# Fitting a minibinder to a PadR-family protein

A valine on the surface of the target sits among side chains from two helices of a 69-residue minibinder. That target is a transcription regulator PadR N-terminal domain-containing protein from unclassified Chloroflexota.

Target sequence: MEPFVMVLLAGGATHGYAIVGELAQLGITNGAVDVGQVYRTLRDLEEAGLVRSSWTTGTGPARRDYELTDGGHAALDEWGAVMKERARLVAEFEARYLEVVAVRRRQAT

Starting binder: DILEELFERGKEAEEQGDFEGLFNAFEQFDYRVEENGDEEDEEPEEKLFELMEMLDELRKKQLEAEEEQ

The valine is target Val35, and binder Phe19, Phe23, Leu55 and Arg59 surround it. The binder's second helix also runs past target Tyr17, Tyr39 and Trp55, while its third helix follows the target loop leading into Val35.

Every structure and binding outcome here comes from computation rather than experiment. Each candidate makes replacements in the best design so far and is compared with it.

## The second helix and target Tyr17

What E20P+N24S+Q28Y does, basically, is boost predicted binding. Binder Pro20 still rests against target Tyr17, though Glu20's hydrogen bond to that ring and its salt bridge to target Arg63 are gone. Binder Ser24 now hydrogen-bonds to that arginine, and Tyr28 lies against target Trp55. No single replacement can take the credit, and all three carry forward.

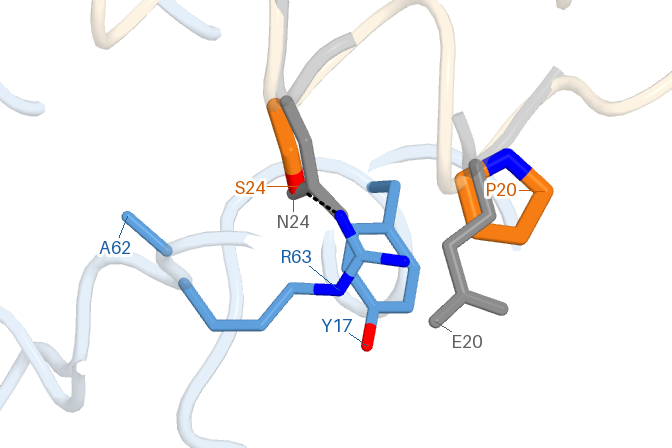
N24S and E20P near target Tyr17 and Arg63, with old side chains gray, new ones orange and target residues blue. Only one of the repeated predictions is pictured each time, with dashes for its possible hydrogen bonds; some don't hold up in repeat predictions, and the text doesn't count them.

The F19E+F23Y variant is expected to lose much of its affinity, and is set aside. It cannot be placed reliably on the target. Both binder phenylalanines had touched target Tyr17 and Val35, so a charge and a hydroxyl may be costly to bury in this largely nonpolar patch.

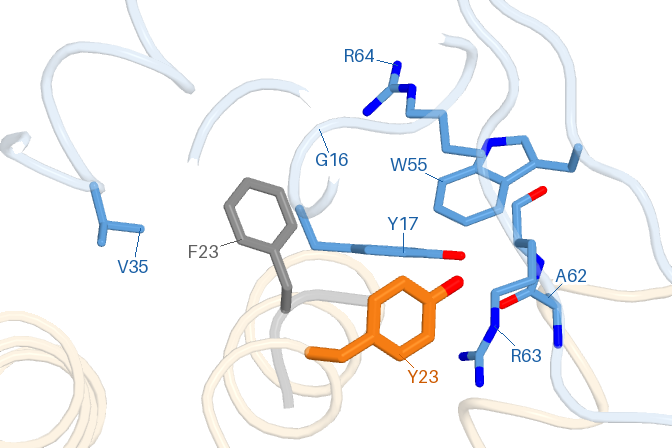
F23Y, laid onto the earlier design's pose, near target Gly16, Tyr17 and Val35.

## The third helix and target Asp34

In the presence of D56Q+R59N, modelled binding appears enhanced. Binder Asp56 had put a negative charge beside target Asp34, whereas neutral Gln56 hydrogen-bonds to that residue and to the Val35 backbone. Binder Asn59 bonds to the backbone of target Val33. Trading repulsion for hydrogen bonds plausibly outweighs the contacts lost with target Arg43 and Arg63. Both replacements stay.

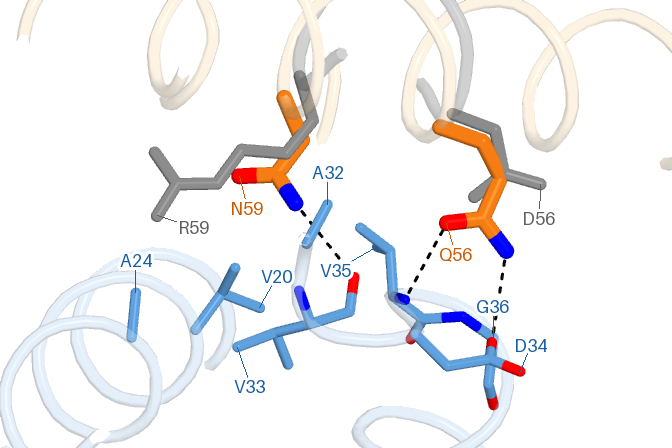
D56Q and R59N beside target Val33, Asp34 and Val35.

E27Q+Q56N is a large predicted loss for binding, leaving no dependable bound structure, and is dropped. Binder Glu27 had hydrogen-bonded to target Tyr66 and lain against Arg64. Removing its charge may weaken that arrangement, while the shorter binder Asn56 may fall short of glutamine's partners.

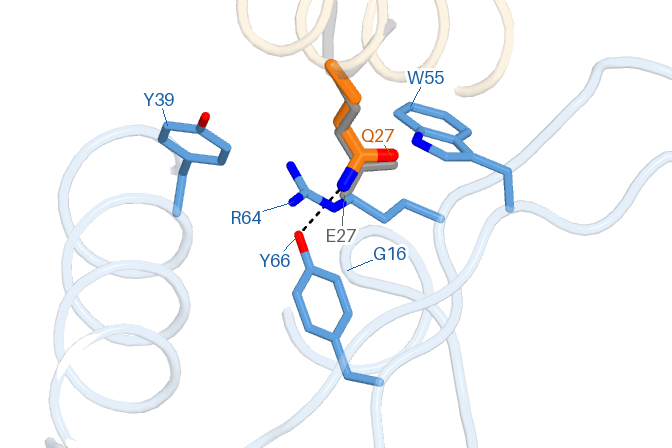
E27Q among target Tyr39, Arg64 and Tyr66.

## Along the second helix toward target Tyr39 and Trp55

With G21D, this binder is predicted to grip the target far worse, so glycine stays. Binder Gly21 has no consistent target partner, and the variant's position is uncertain, so contacts do not explain the result. Perhaps the binder's own fold has no room for a charged side chain here.

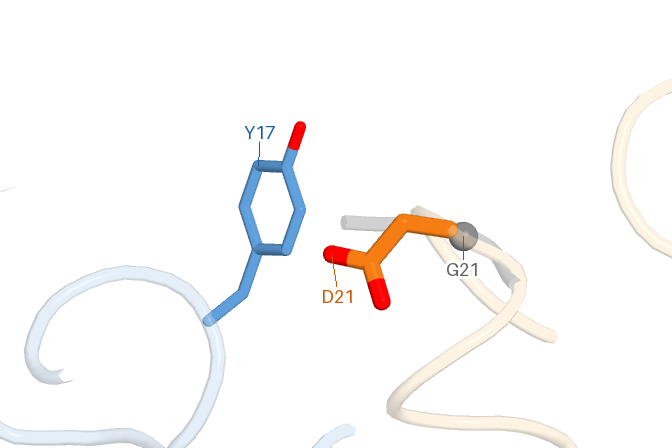
G21D with target Tyr17.

In the F26Y+Y31W variant, computed recognition of the target is about the same. Binder Tyr26 meets target Tyr39 and binder Trp31 meets target Trp55, as the previous rings did. Contacts with target Arg43 and Arg63 return without a net benefit. These aromatic exchanges seem tolerated, but are not adopted.

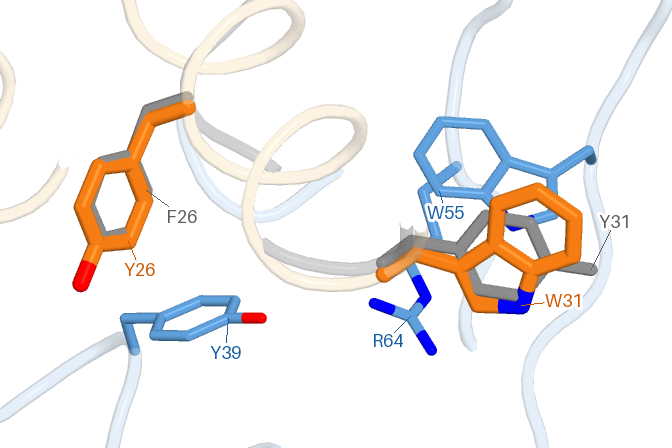
F26Y and Y31W beside target Tyr39 and Trp55.

The effect of D30M+N59L is to reduce predicted binding. Binder Met30 still touches target Tyr39 but lacks aspartate's hydrogen bond to it. Binder Leu59 leans on target Val20 and gives up the bond to the Val33 backbone. New nonpolar contact apparently fails to repay the lost polar pairings, and neither replacement is kept.

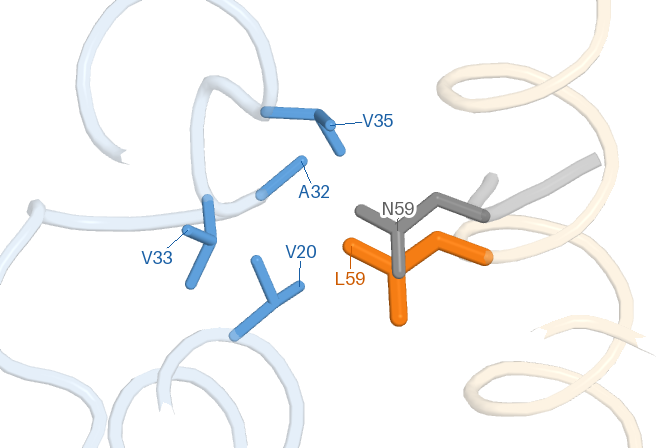
N59L near target Val20, Val33 and Val35.

The S24Y+Y28W variant is predicted to lose affinity and is discarded. Yet binder Tyr24 gains a hydrogen bond to target His15 and settles against Tyr17 and Arg63, while binder Trp28 still covers target Trp55 and Ala62. The contacts do not account for the loss, a reminder that touching more need not mean fitting better.

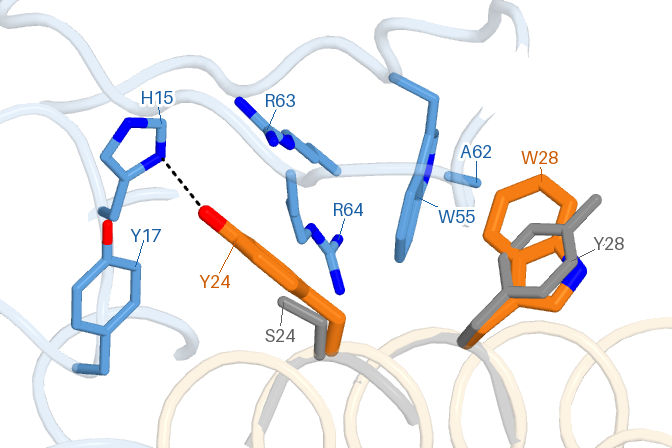
S24Y and Y28W near target His15, Tyr17, Trp55 and Arg63.

## The target loop at Gly31 and Ala32

With L63Y present, computed binding appears stronger. Binder Leu63 had reached only target Ala32, while tyrosine spans Gly31 as well. A flat ring may suit the exposed backbone of a glycine. Farther away, binder Ser24 and the Pro20 backbone gain hydrogen bonds to target Arg63. This candidate becomes the best design so far.

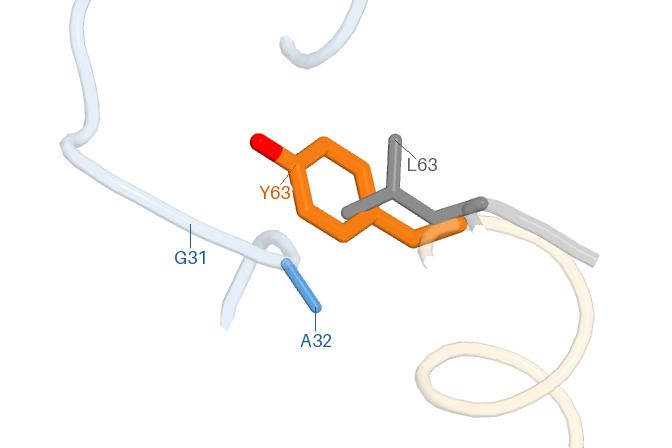
L63Y beside target Gly31 and Ala32.

## Around target Arg63 and Arg64

G21D+E43T is a heavy loss for modelled binding and is not retained. No trustworthy bound arrangement emerges. Binder Gly21 had only grazed target Arg63, and binder Glu43 lies in a loop with no lasting target contact. Because G21D was already damaging alone, it is the likelier cause.

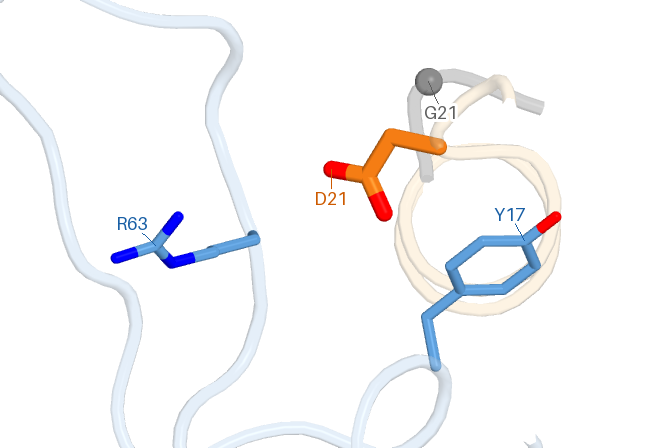
G21D with target Tyr17 and Arg63.

With P20Y+E27Q, the binder's predicted grip is far weaker, and the pair is rejected. The complex is too uncertain to show new contacts. Tyrosine may crowd target Tyr17, where compact binder Pro20 had fitted, or binder position 27 may need its charge beside target Arg64.

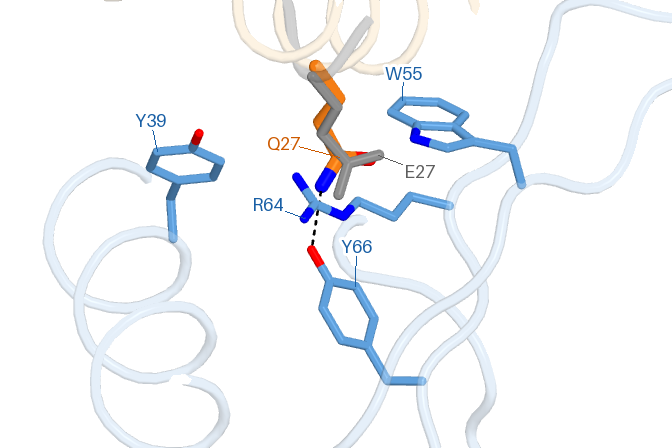
E27Q near target Tyr39, Trp55, Arg64 and Tyr66.

## The surface spanning target Val35, Tyr17 and Tyr39

In the L55E+Y63F variant, predicted recognition is much poorer, with no settled binding geometry. Binder Leu55 had rested on target Val35, a nonpolar neighbor that offers nothing to a carboxylate. That seems a bigger disturbance than removing the hydroxyl of binder Tyr63, though the effects are not separated. Neither carries forward.

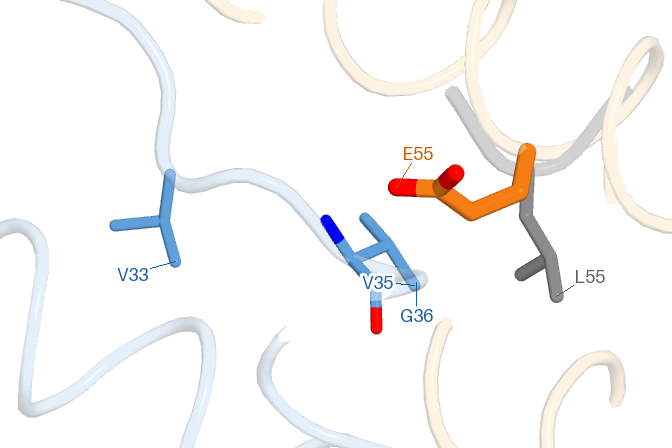
L55E, laid onto the earlier design's pose, near target Val33, Val35 and Gly36.

What S24Y+E27V does is sharply reduce expected binding, and it too is dropped. Its placement is unreliable, but valine cannot reproduce binder Glu27's hydrogen bond to target Tyr66. S24Y also appeared in an earlier weaker candidate, so both may contribute.

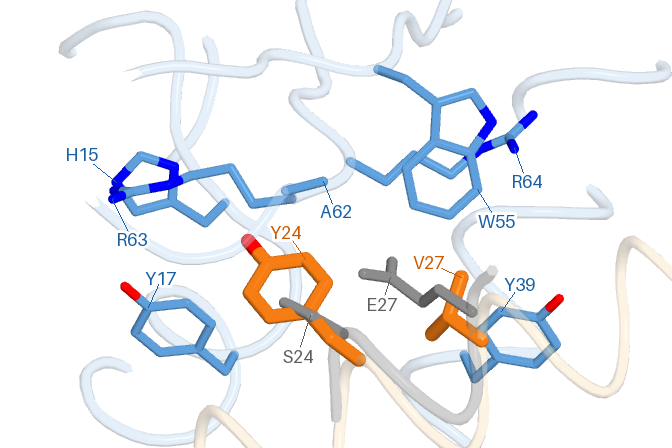
S24Y and E27V near target Tyr17, Arg63, Arg64 and Tyr66.

The F19Y variant is computed to lose a great deal of affinity. Binder Phe19 had nestled among target Tyr17, Val20 and Val35, but the new ring loses both valines. Hydrogen bonds to target Arg63 and Asp34 also disappear. The only chemical difference is a hydroxyl, which suggests that this pocket needs a fully nonpolar ring. Phenylalanine stays.

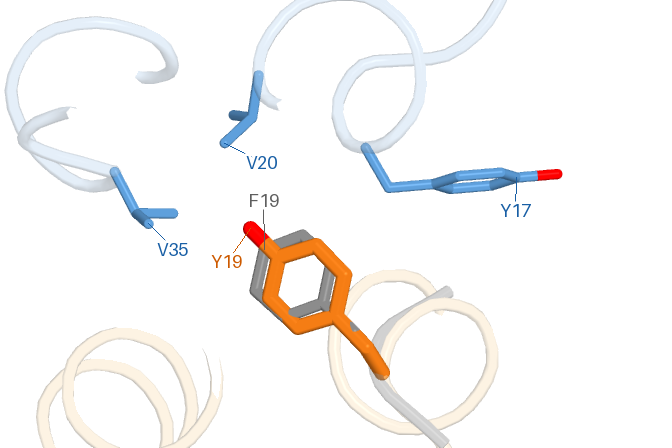
F19Y among target Tyr17, Val20 and Val35.

In the presence of S24L+Y63L, predicted binding appears greatly diminished. Binder Leu24 touches target Tyr17 and Arg63 but cannot make serine's hydrogen bond, and binder Leu63 no longer reaches target Gly31. Undoing the earlier tyrosine gain probably explains part of the drop. The best design so far stands.

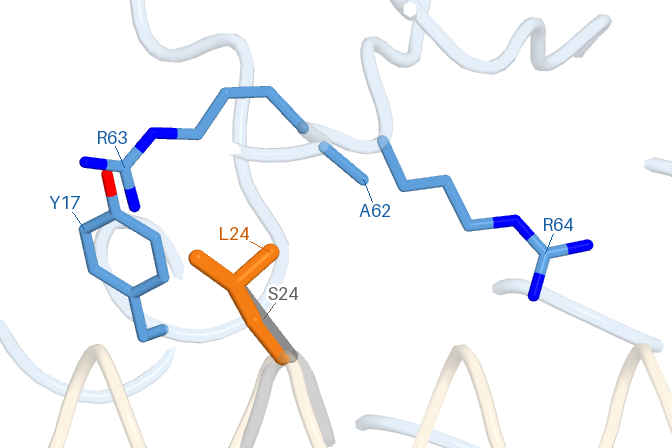
S24L near target Tyr17, Ala62 and Arg63.

F23I+L55I is a major loss for computed binding, yields no credible complex, and is left behind. Binder Phe23 had bridged target Gly16, Tyr17, Val35 and Tyr39, with binder Leu55 also against the valine. Both replacements remain hydrophobic, so shape is the likely issue: isoleucine branches near the backbone and lacks a ring's reach.

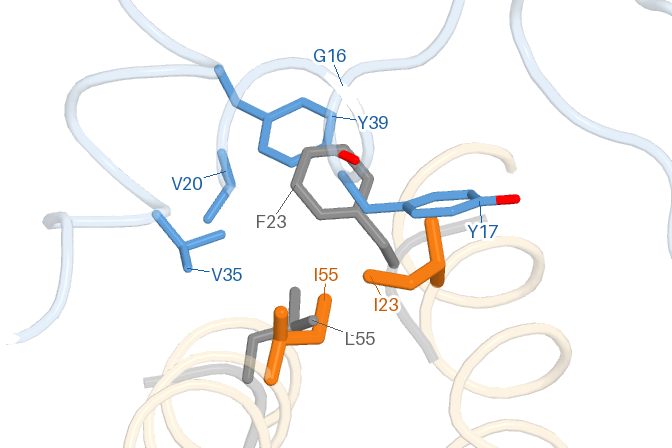
F23I and L55I around target Tyr17, Val35 and Tyr39.

With D30S+M52E, the modelled binder holds the target far less well, and neither is kept. Binder Ser30 preserves the hydrogen bond to target Tyr39, which points suspicion toward binder Glu52. It gains a salt bridge to target Arg40, but loses methionine's contact with Val35 and brings negative charge close to Asp34.

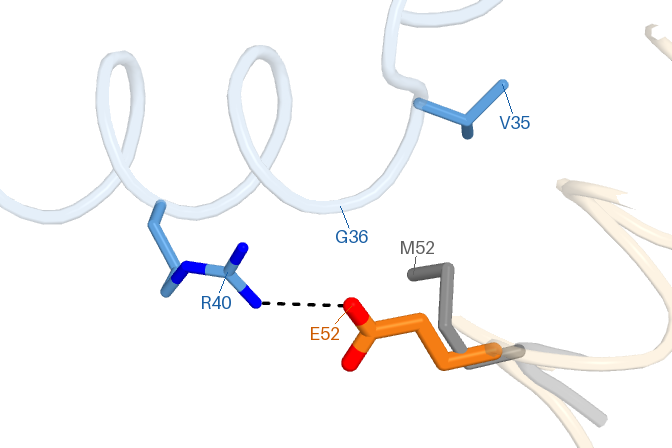
M52E near target Val35, Gly36 and Arg40.

## The binder's loops

In the D1S+D38L variant, predicted recognition is better, and both replacements are kept. Neither binder position holds a consistent target contact before or after, so direct contacts offer no explanation. Removing negative charge from a very acidic binder might help indirectly.

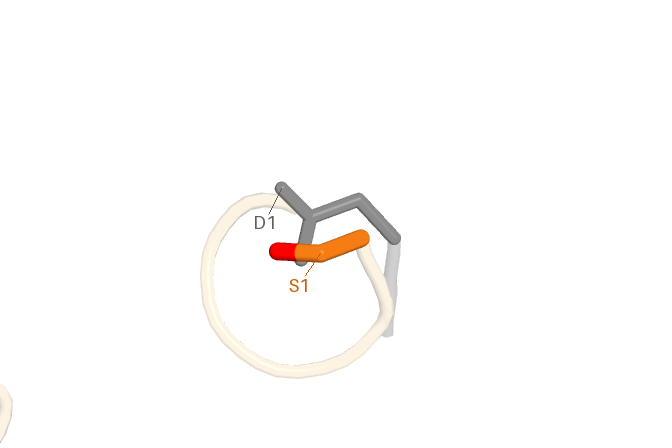
D1S on the binder, with no target residue close enough to draw.

## The interface as a whole

The best design overall carries D1S+E20P+N24S+Q28Y+D38L+D56Q+R59N+L63Y. Its predicted binding is far better than that of the starting binder, and its interface is modelled with confidence.

Final binder: SILEELFERGKEAEEQGDFPGLFSAFEYFDYRVEENGLEEDEEPEEKLFELMEMLQELNKKQYEAEEEQ

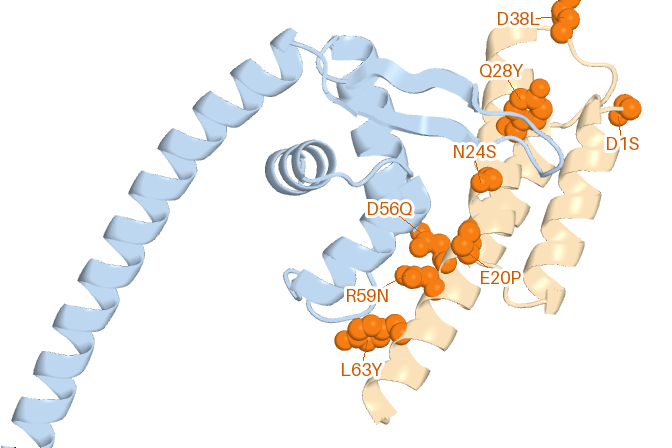
The final complex, with the target pale blue, the binder pale orange and side chains that differ from the start as orange spheres.

The predictions favor a closely fitted nonpolar core around target Val35, made of binder Phe19, Phe23, Met52 and Leu55. Aromatic rings at binder positions 26, 28 and 31 cover target Tyr39 and Trp55, and binder Tyr63 covers the target loop at Gly31 and Ala32.

Around that core, they favor matched polar partners: binder Glu27 for target Tyr66, binder Asp30 for target Tyr39, and the neutral amides of binder Gln56 and Asn59 for target Val33 through Val35. Near target Tyr17 and Arg63, they favor small residues, namely binder Pro20, Gly21 and Ser24.

The clearest things to avoid, each tested alone, are tyrosine at binder position 19 and aspartate at 21. Combined replacements also argue, less directly, against acidic side chains near target Asp34 and Val35, bulk at binder position 24, reshaping the core with isoleucines, and giving up binder Glu27.